A phenylalanine near the C-terminus stands out among the many acidic residues at this site on large ribosomal subunit protein uL23 from Streptococcus gordonii.

Target sequence: MNLYDVIKKPVITESSMAQLEAGKYVFEVDTRAHKLLIKQAVEAAFEGVKVANVNTINVKPKAKRVGRYTGFTNKTKKAIITLTADSKAIELFGAEAE

Starting antibody Fv: VH: QVQLQESGPGLVKPSETLSLTCTVSGFSNGIYLEHWVRQAPGKGLEWLGVILEDIYRRYNTPFTSRLTISVDTSKNQFSLKLSSVTAADTAVYYCARGGTFLMEHWGQGTLVTVSS VL: EIVLTQSPDFQSVTPKEKVTITCRASQSVGRRLHWYQQKPDQSPKLLIKHADTLESGIPSRFSGSGSGTDFTLTINSLEAEDAATYYCQQDKQFPFTFGQGTKLEIK

Here is the predicted structure of the unmutated complex.
């Protein structure tokens, strides 16, 4: 798997922002990625970032209805990233384009 | 490039509400952390609070009962309201923003005087 | 609340000399310590982020160092345009706080 395909998007919610206050970053990641691969992907994607710990959460598919059709939500995976004390912060939002 | 501009009344009477707006131009479609900071004449900088859209707010502790920061994304504007003002609230008020908790871009500042 | 104490409060300096400003935090901020420059009648400008990383467009004569509680801003060869007040700021813990400032003047 390409290292740059592991991280899908930041998770931005009230609870994930509370994690950010504690220095923890929440991302949606490829469901096949294990912790070591996620660590490598984060460190490759963000210059100067050093990962101390990765926790993963598998979000199971849920039944849903769209009109008369019944199906399931997609399986997703979240990663909670804790940085080392000497790490640079992750820029969750894009810098302004020049 | 991003530019921030504070606007609002320069004179406010004691016990009333100070109200300021920060207008962002050159704004991309990204999501940014927005701050208010103030500086009393001849004094240092004091961080007031931060907002991320309508989902996240934090205020400096002494202001939690008096301060409201809000956003109007349709107008690219952020606002500050500080109630029950006294002479101690006289300051230059700055808006600032960044892609992290860093304050990368600052407005020019606007002086607000609280005087009877 | 994390208190940042700068030293000195004021310094009169000669052009081309090296200037050192210190910032001491009342508790560890890791590398979450940033430096701002404020020229007279202007808004603050970010100089150095995360203790030692120059913001884009900042001259290389500026540098930062430190971690934990003790931090240093250095101007290696002072220019006349560097006359300003300098602030350290931490974003490790709410509320975010600034040092009291260090004013540099040119002799």
């Amino acid at each position: 798997m390409n290292l740059y395909d592991v991280i899908k998007k930041p998770v931005i919610t009230e609870s994930s922002m509370a994690q950010l206050e504690a220095g923890k970053y929440v991302f949606e990641v490829d469901t096949r990625a294990h912790k070591l691969l996620i660590k490598q992907a984060v460190e490759a994607a963000f210059e100067g970032v050093k990962v101390a710990n990765v926790n993963t959460i598998n979000v199971k598919p849920k039944a849903k209805r769209v009109g008369r059709y019944t199906g399931f939500t997609n399986k997703t995976k979240k990663a909670i990233i804790t940085l080392t004390a000497d790490s640079k912060a992750i820029e969750l939002f894009g810098a302004e384009a020049e | 490039q991003v530019q921030l501009q504070e606007s609002g009344p320069g004179l406010v009477k004691p016990s009333e509400t100070l109200s300021l707006t920060c207008t962002v131009s050159g704004f991309s479609n990204g999501i940014y952390l927005e701050h208010w900071v103030r500086q009393a004449p001849g004094k240092g900088l004091e961080w007031l609070g931060v907002i991320l859209e309508d989902i996240y707010r934090r205020y400096n502790t002494p202001f939690t009962s008096r301060l409201t920061i809000s956003v109007d994304t349709s107008k690219n504007q952020f606002s500050l309201k500080l109630s029950s003002v006294t002479a101690a609230d006289t300051a230059v008020y700055y808006c600032a923003r960044g892609g992290t908790f860093l304050m990368e871009h600052w407005g020019q500042g606007t002086l607000v005087t609280v005087s009877s | 609340e994390i208190v940042l104490t700068q030293s000195p409060d004021f310094q009169s300096v000669t052009p081309k000399e090296k200037v050192t400003i210190t910032c001491r935090a009342s508790q560890s901020v890791g590398r979450r310590l940033h430096w701002y420059q404020q020229k007279p009648d202007q808004s603050p400008k970010l100089l150095i982020k995360h203790a030692d990383t120059l913001e884009s467009g900042i001259p290389s004569r500026f540098s930062g160092s430190g971690s934990g509680t003790d931090f240093t801003l250095t101007i290696n060869s002072l220019e006349a345009e560097d006359a300003a007040t300098y602030y350290c700021q931490q974003d490790k813990q709410f509320p975010f706080t600034f040092g009291q400032g260090t004013k540099l003047e040119i002799k």

All structures and binding effects here are computed, and would need experiments to confirm them. Numbering runs sequentially along each chain.

Initially, heavy-chain L33 and L52 rest against target M17 and F93, while heavy-chain Y56 and R58 and light-chain F94 gather around target E21. Each mutant is made from, and compared with, the best design so far.

Q: Heavy-chain R97 has no stable contact with the target. What does R97->H do?

A: The edit is predicted to be harmless, but is not kept. Histidine also stays unengaged, which may explain why losing the charge matters little.

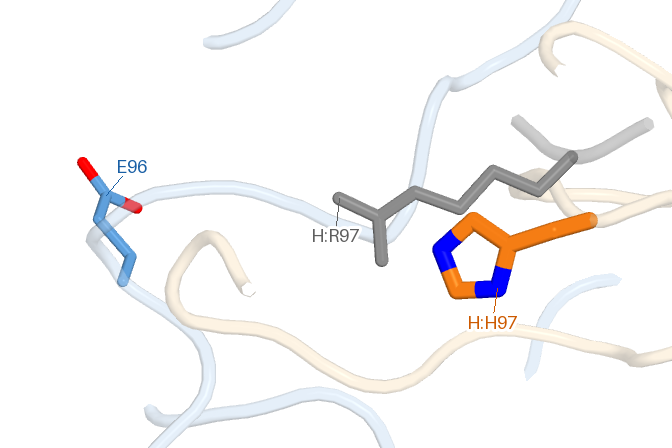
Heavy-chain R97->H near target E96, with the old side chain gray, the new one orange and target residues blue. Throughout, dashed lines are the polar contacts of just the one model drawn; the description keeps to bonds found in a majority of the models.

Q: Heavy-chain I55 leans on target I12. How does I55->K fare?

A: It is expected to reduce affinity and is dropped. No reliable bound structure emerges, so a charge sitting poorly against nonpolar I12 is only a possible explanation.

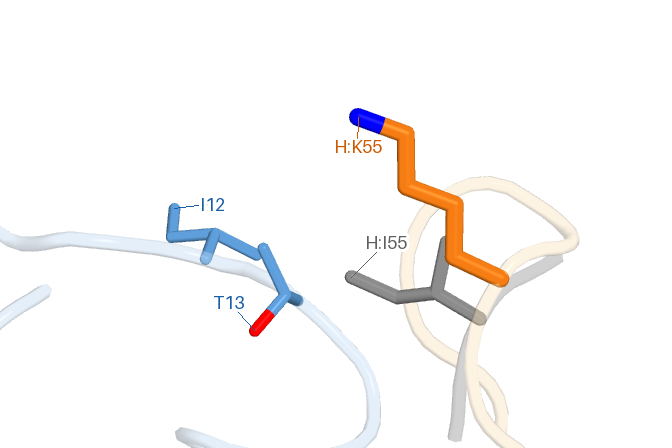
Heavy-chain I55->K with target I12 and T13.

Q: Heavy-chain S28 grazes target E96, heavy-chain I31 touches target F93, and heavy-chain L52 touches target M17 and F93. What follows from S28->H, I31->Y and L52->W?

A: The mutant is predicted to be very harmful and is discarded. Its placement on the target is uncertain. Three larger side chains may crowd the interface, but none can be blamed individually.

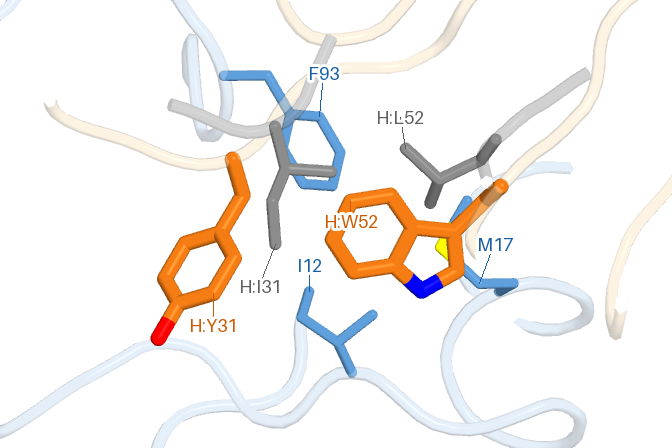
Heavy-chain L52->W and I31->Y with target I12, M17 and F93.

Q: Heavy-chain T100 lies against target E91. What about T100->H?

A: Predicted affinity hardly moves, so threonine stays. Histidine hydrogen-bonds to target E91 and the I90 backbone, but heavy-chain L52 loses target F93, perhaps offsetting the gain.

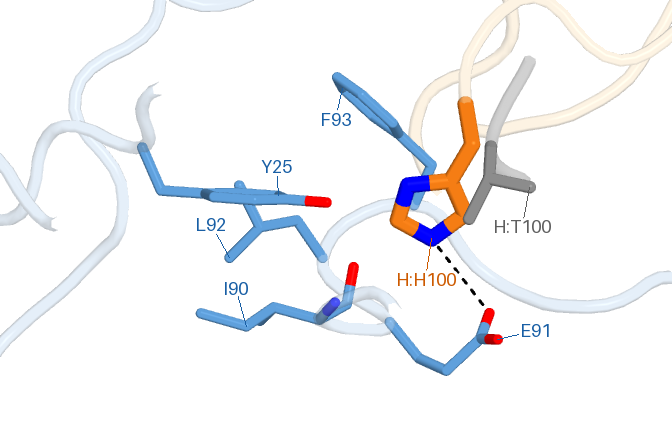
Heavy-chain T100->H with target I90, E91, L92 and F93.

Q: Heavy-chain I31 touches target F93, heavy-chain E104 sits near the like charge of target E91, and light-chain R31 skims target A85, D86 and S87. What do I31->D, E104->D and R31->M do together?

A: They are expected to enhance affinity, and all three carry forward. Light-chain M31 settles against target D86, S87 and K88, heavy-chain D31 still meets target F93, and heavy-chain T100 gains hydrogen bonds to the target backbone. The shorter heavy-chain D104 may ease repulsion while methionine improves packing, though their contributions cannot be separated.

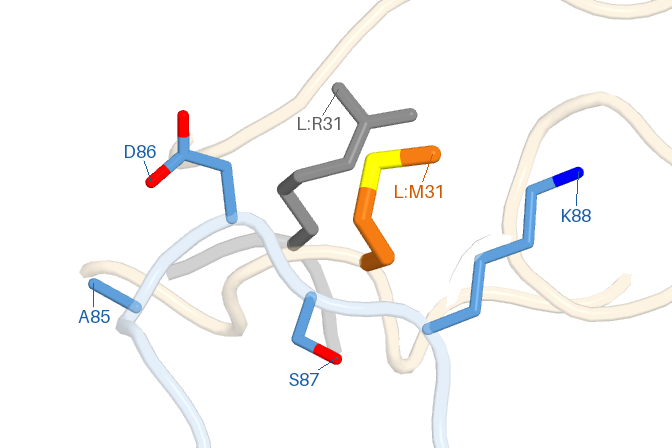
Light-chain R31->M with target A85, D86, S87 and K88.

Q: Heavy-chain G99 only brushes target E91 and F93. What is the effect of G99->H?

A: This edit is predicted to be harmful and is left behind. Histidine hydrogen-bonds to target E98 and the F93 backbone, but heavy-chain D31 and L33 lose their hold on target F93. The new ring probably displaces useful packing.

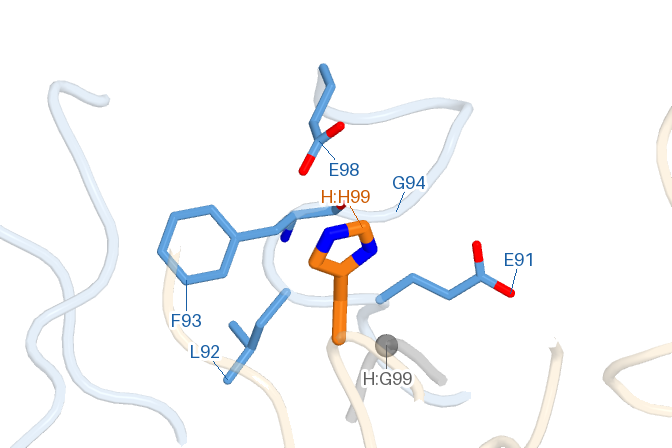
Heavy-chain G99->H with target E91, F93 and E98.

Q: Heavy-chain G98 makes glancing contact with target F93. How does G98->Y compare?

A: Glycine stays, as the edit is expected to reduce affinity. Tyrosine hydrogen-bonds to the backbone of target G94, A95 and E96, while heavy-chain L33 loses target M17 and light-chain R32 loses target A89. Gripping the target's tail may not repay those losses.

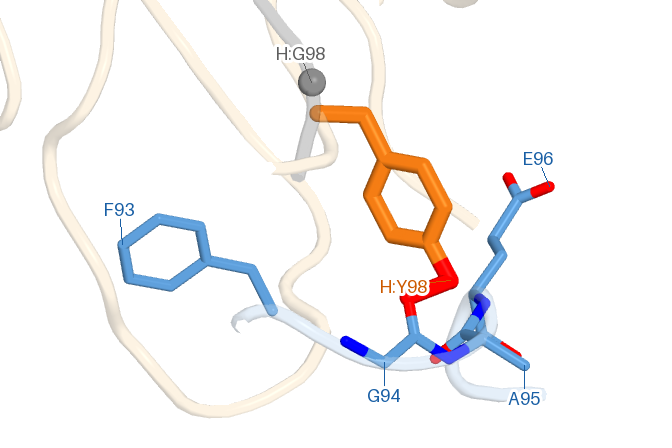
Heavy-chain G98->Y with target F93, G94, A95 and E96.

Q: Heavy-chain L33 spans target M17 and F93, while light-chain H50 and F94 meet target K88 and E21, respectively. What comes of L33->V, H50->N and F94->N?

A: The combination is expected to reduce affinity sharply and is rejected. Light-chain N50 retains target K88, but heavy-chain V33 loses target M17 and light-chain N94 scarcely reaches target E21. Together, the smaller side chains probably leave gaps.

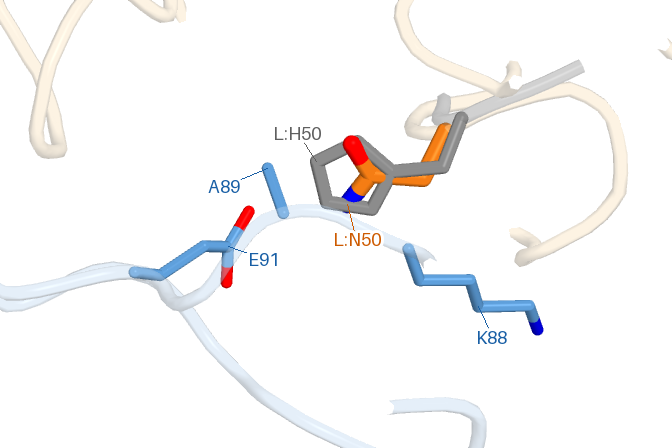
Light-chain H50->N with target K88, A89 and E91.

Q: Heavy-chain R58 forms a salt bridge with target E21. What happens with R58->K?

A: The swap is predicted to be harmless, though it is not adopted. Lysine preserves the bridge, suggesting that either positive side chain serves.

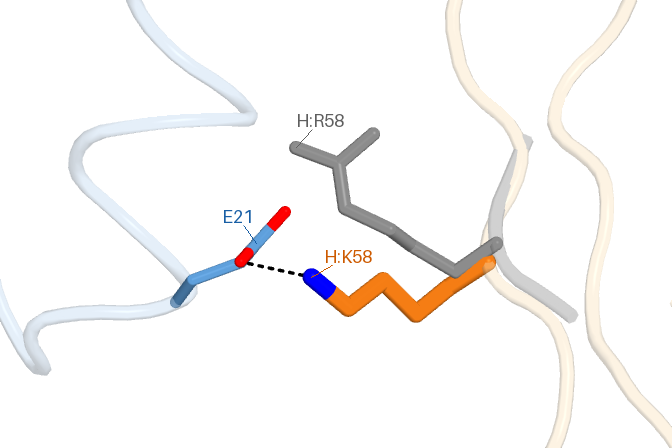
Heavy-chain R58->K with target E21.

Q: Light-chain E55 makes no lasting target contact. What does E55->M do?

A: It is predicted to be helpful and joins the best design so far. Methionine has no lasting contact either, but light-chain K49 gains a salt bridge with target E91. Removing the acid may free that lysine or lessen repulsion from this acidic surface.

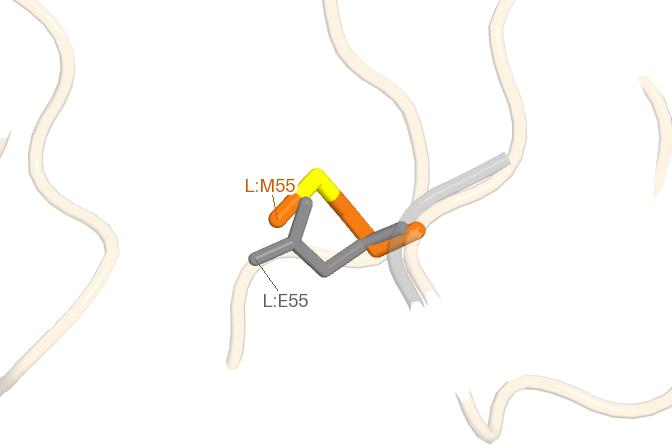
Light-chain E55->M, with no target residue close enough to draw.

Q: Heavy-chain Y32 now just grazes target F93. How does Y32->I fare?

A: Little change in affinity is expected, and tyrosine remains. Isoleucine fits against target F93, but light-chain M31 loses target D86, possibly an even trade.

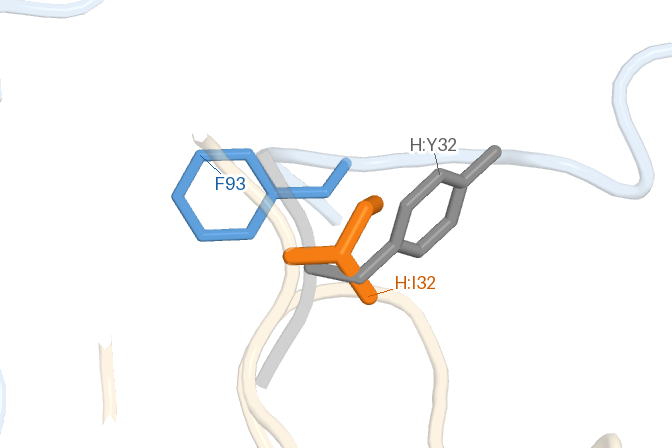
Heavy-chain Y32->I with target F93.

Q: Heavy-chain D31 and I55 rest on target F93 and T13, respectively. What about D31->N with I55->G?

A: The pair is predicted to be harmful and is set aside. Asparagine keeps target F93, whereas glycine gives up target T13 and merely skims E14. Lost packing is a plausible cause, although neither edit is tested alone.

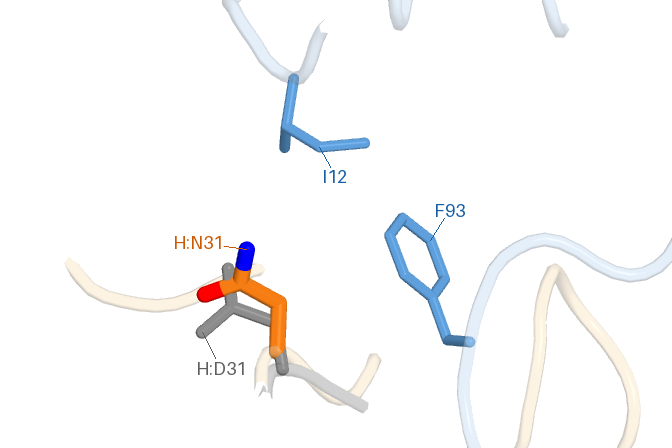
Heavy-chain D31->N with target I12 and F93.

Q: Heavy-chain N29 has no regular target partner, and light-chain F94 lies against target E21. What follows from N29->I and F94->L?

A: Both are kept, since together they are expected to enhance affinity slightly. Isoleucine stays unengaged and leucine retains target E21. Heavy-chain G99 gains backbone hydrogen bonds with target L92 and F93, so the benefit may be indirect.

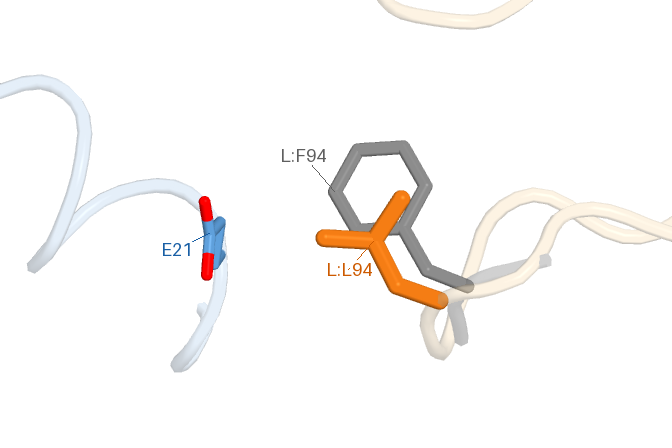
Light-chain F94->L with target E21.

Q: Heavy-chain E34 lacks a stable target contact. What is the effect of E34->W?

A: The edit is predicted to be slightly helpful and carries forward. Tryptophan also lacks one, but heavy-chain L33 regains target M17 and heavy-chain T100 hydrogen-bonds to target E91 and L92, while light-chain K49 loses its bridge. Added bulk or lost charge may reposition neighbouring loops.

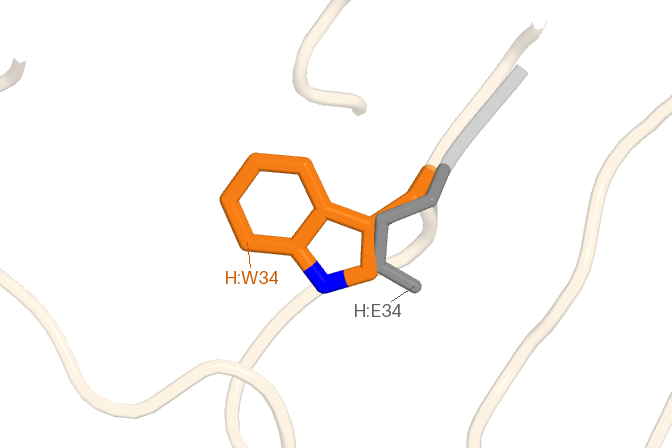
Heavy-chain E34->W, with no target residue close enough to draw.

Q: Light-chain D91 does not consistently touch the target. How does D91->G compare?

A: It is predicted to be harmless but is not retained. Glycine adds no contact of its own, and gains and losses elsewhere appear to cancel.

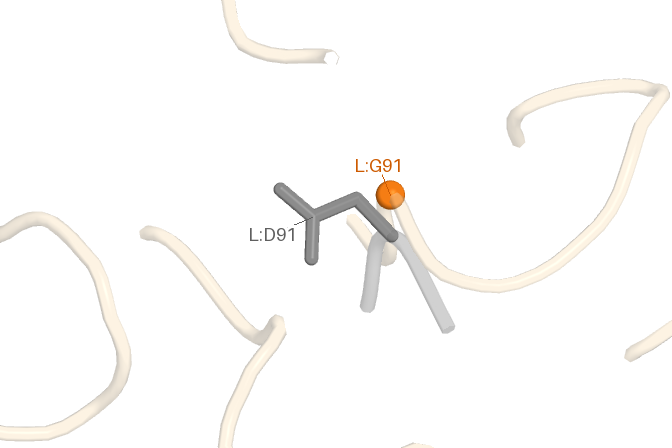
Light-chain D91->G, with no target residue close enough to draw.

Q: Heavy-chain E53 has no firm target contact, heavy-chain G99 bonds to the backbone of target L92 and F93, and heavy-chain L102 touches target E91. What do E53->N, G99->S and L102->V do?

A: Affinity is expected to stay level, and none is kept. Asparagine remains unengaged. Serine preserves the backbone bonds and adds a hydrogen bond to target E91, perhaps compensating for valine no longer reaching that residue.

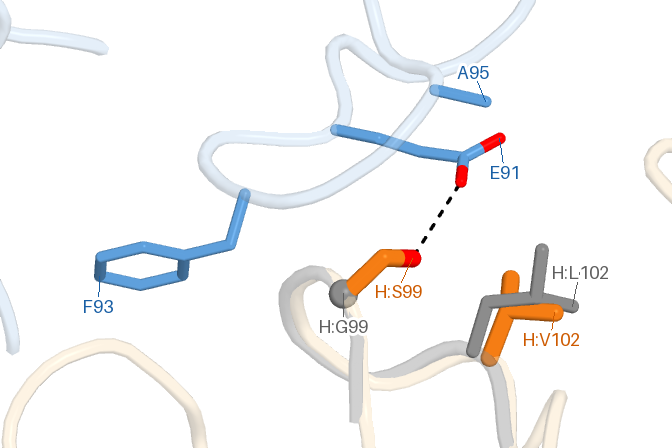
Heavy-chain G99->S and L102->V with target E91, F93 and A95.

Q: Heavy-chain Y32 touches target F93 and G94. Heavy-chain Y56 lies on target M17 and hydrogen-bonds to target E21, which light-chain L94 also touches. What comes of Y32->F, Y56->F and L94->N?

A: This mutant is expected to reduce affinity and is dropped. Heavy-chain F32 keeps target F93, but heavy-chain F56 lacks the hydroxyl that bonds to target E21, and light-chain N94 hardly reaches that glutamate. A looser hold there is the likely cost, though no edit is isolated.

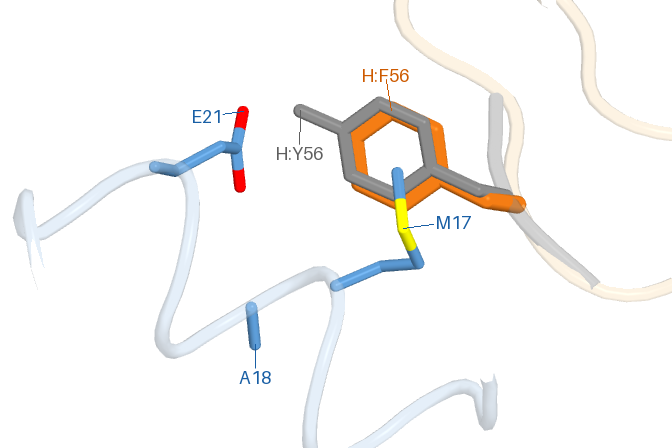
Heavy-chain Y56->F with target M17, A18 and E21.

Q: Heavy-chain L52 and I55 and light-chain L94 touch target M17, T13 and E21, respectively. What happens with L52->F, I55->L and L94->K?

A: The set is predicted to be harmless, and the best design so far stands. Phenylalanine adds target I12 and F93, and the other two keep their partners. Heavy-chain L33 loses target M17 and heavy-chain T100 loses hydrogen bonds, which may cancel the gain.

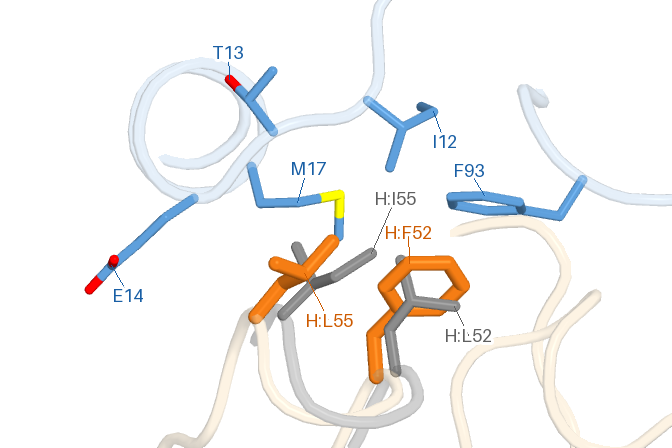
Heavy-chain L52->F and I55->L with target I12, T13, M17 and F93.

Q: Light-chain R32 rests against target A89. What does R32->I do?

A: It is expected to enhance affinity slightly and is kept. Isoleucine contacts both target K88 and A89, and a nonpolar side chain probably suits the lysine's hydrocarbon stem better than another positive charge does.

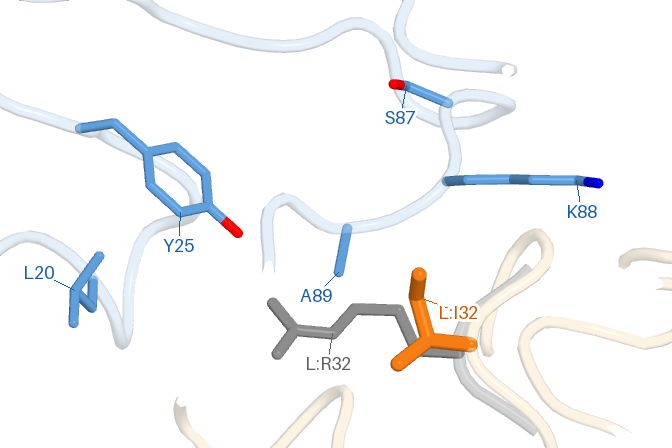
Light-chain R32->I with target S87, K88 and A89.

The best design overall carries heavy-chain N29->I, I31->D, E34->W and E104->D, with light-chain R31->M, R32->I, E55->M and F94->L. Its interface is modelled with confidence, and it is predicted to bind far better than the starting design.

Final sequence: VH: QVQLQESGPGLVKPSETLSLTCTVSGFSIGDYLWHWVRQAPGKGLEWLGVILEDIYRRYNTPFTSRLTISVDTSKNQFSLKLSSVTAADTAVYYCARGGTFLMDHWGQGTLVTVSS VL: EIVLTQSPDFQSVTPKEKVTITCRASQSVGMILHWYQQKPDQSPKLLIKHADTLMSGIPSRFSGSGSGTDFTLTINSLEAEDAATYYCQQDKQLPFTFGQGTKLEIK

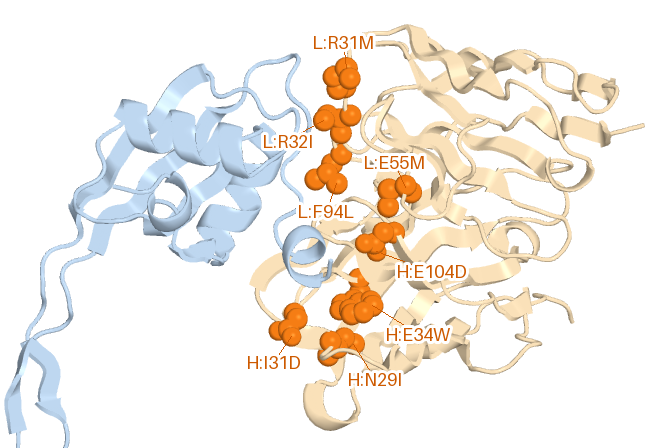
The final complex, with the target pale blue, the binder pale orange and side chains that differ from the start as orange spheres.

The predictions favor hydrophobic cover for target M17, F93 and L20, supplied by heavy-chain Y32, L33, L52 and F101, plus an aliphatic side chain at heavy-chain 55 beside target T13. Around target E21, they favor a hydrogen-bonding tyrosine at heavy-chain 56, a positive charge at heavy-chain 58, and enough reach to pack at light-chain 94. A small residue at heavy-chain 99 lets that loop pair with the target backbone near L92 and F93.

Along target S87 to A89, the preference is for nonpolar side chains at light-chain 31 and 32, with light-chain D52 and T53 meeting the charge of target K88. Replacing the glutamates at heavy-chain 34 and light-chain 55 with hydrophobic residues is also favored, even without direct contact. The predictions argue against bulky rings at heavy-chain 98 and 99 and lysine at heavy-chain 55. Less certainly, since these edits come in groups, they discourage shrinking heavy-chain 33 or 55, tryptophan at heavy-chain 52 and asparagine at light-chain 94.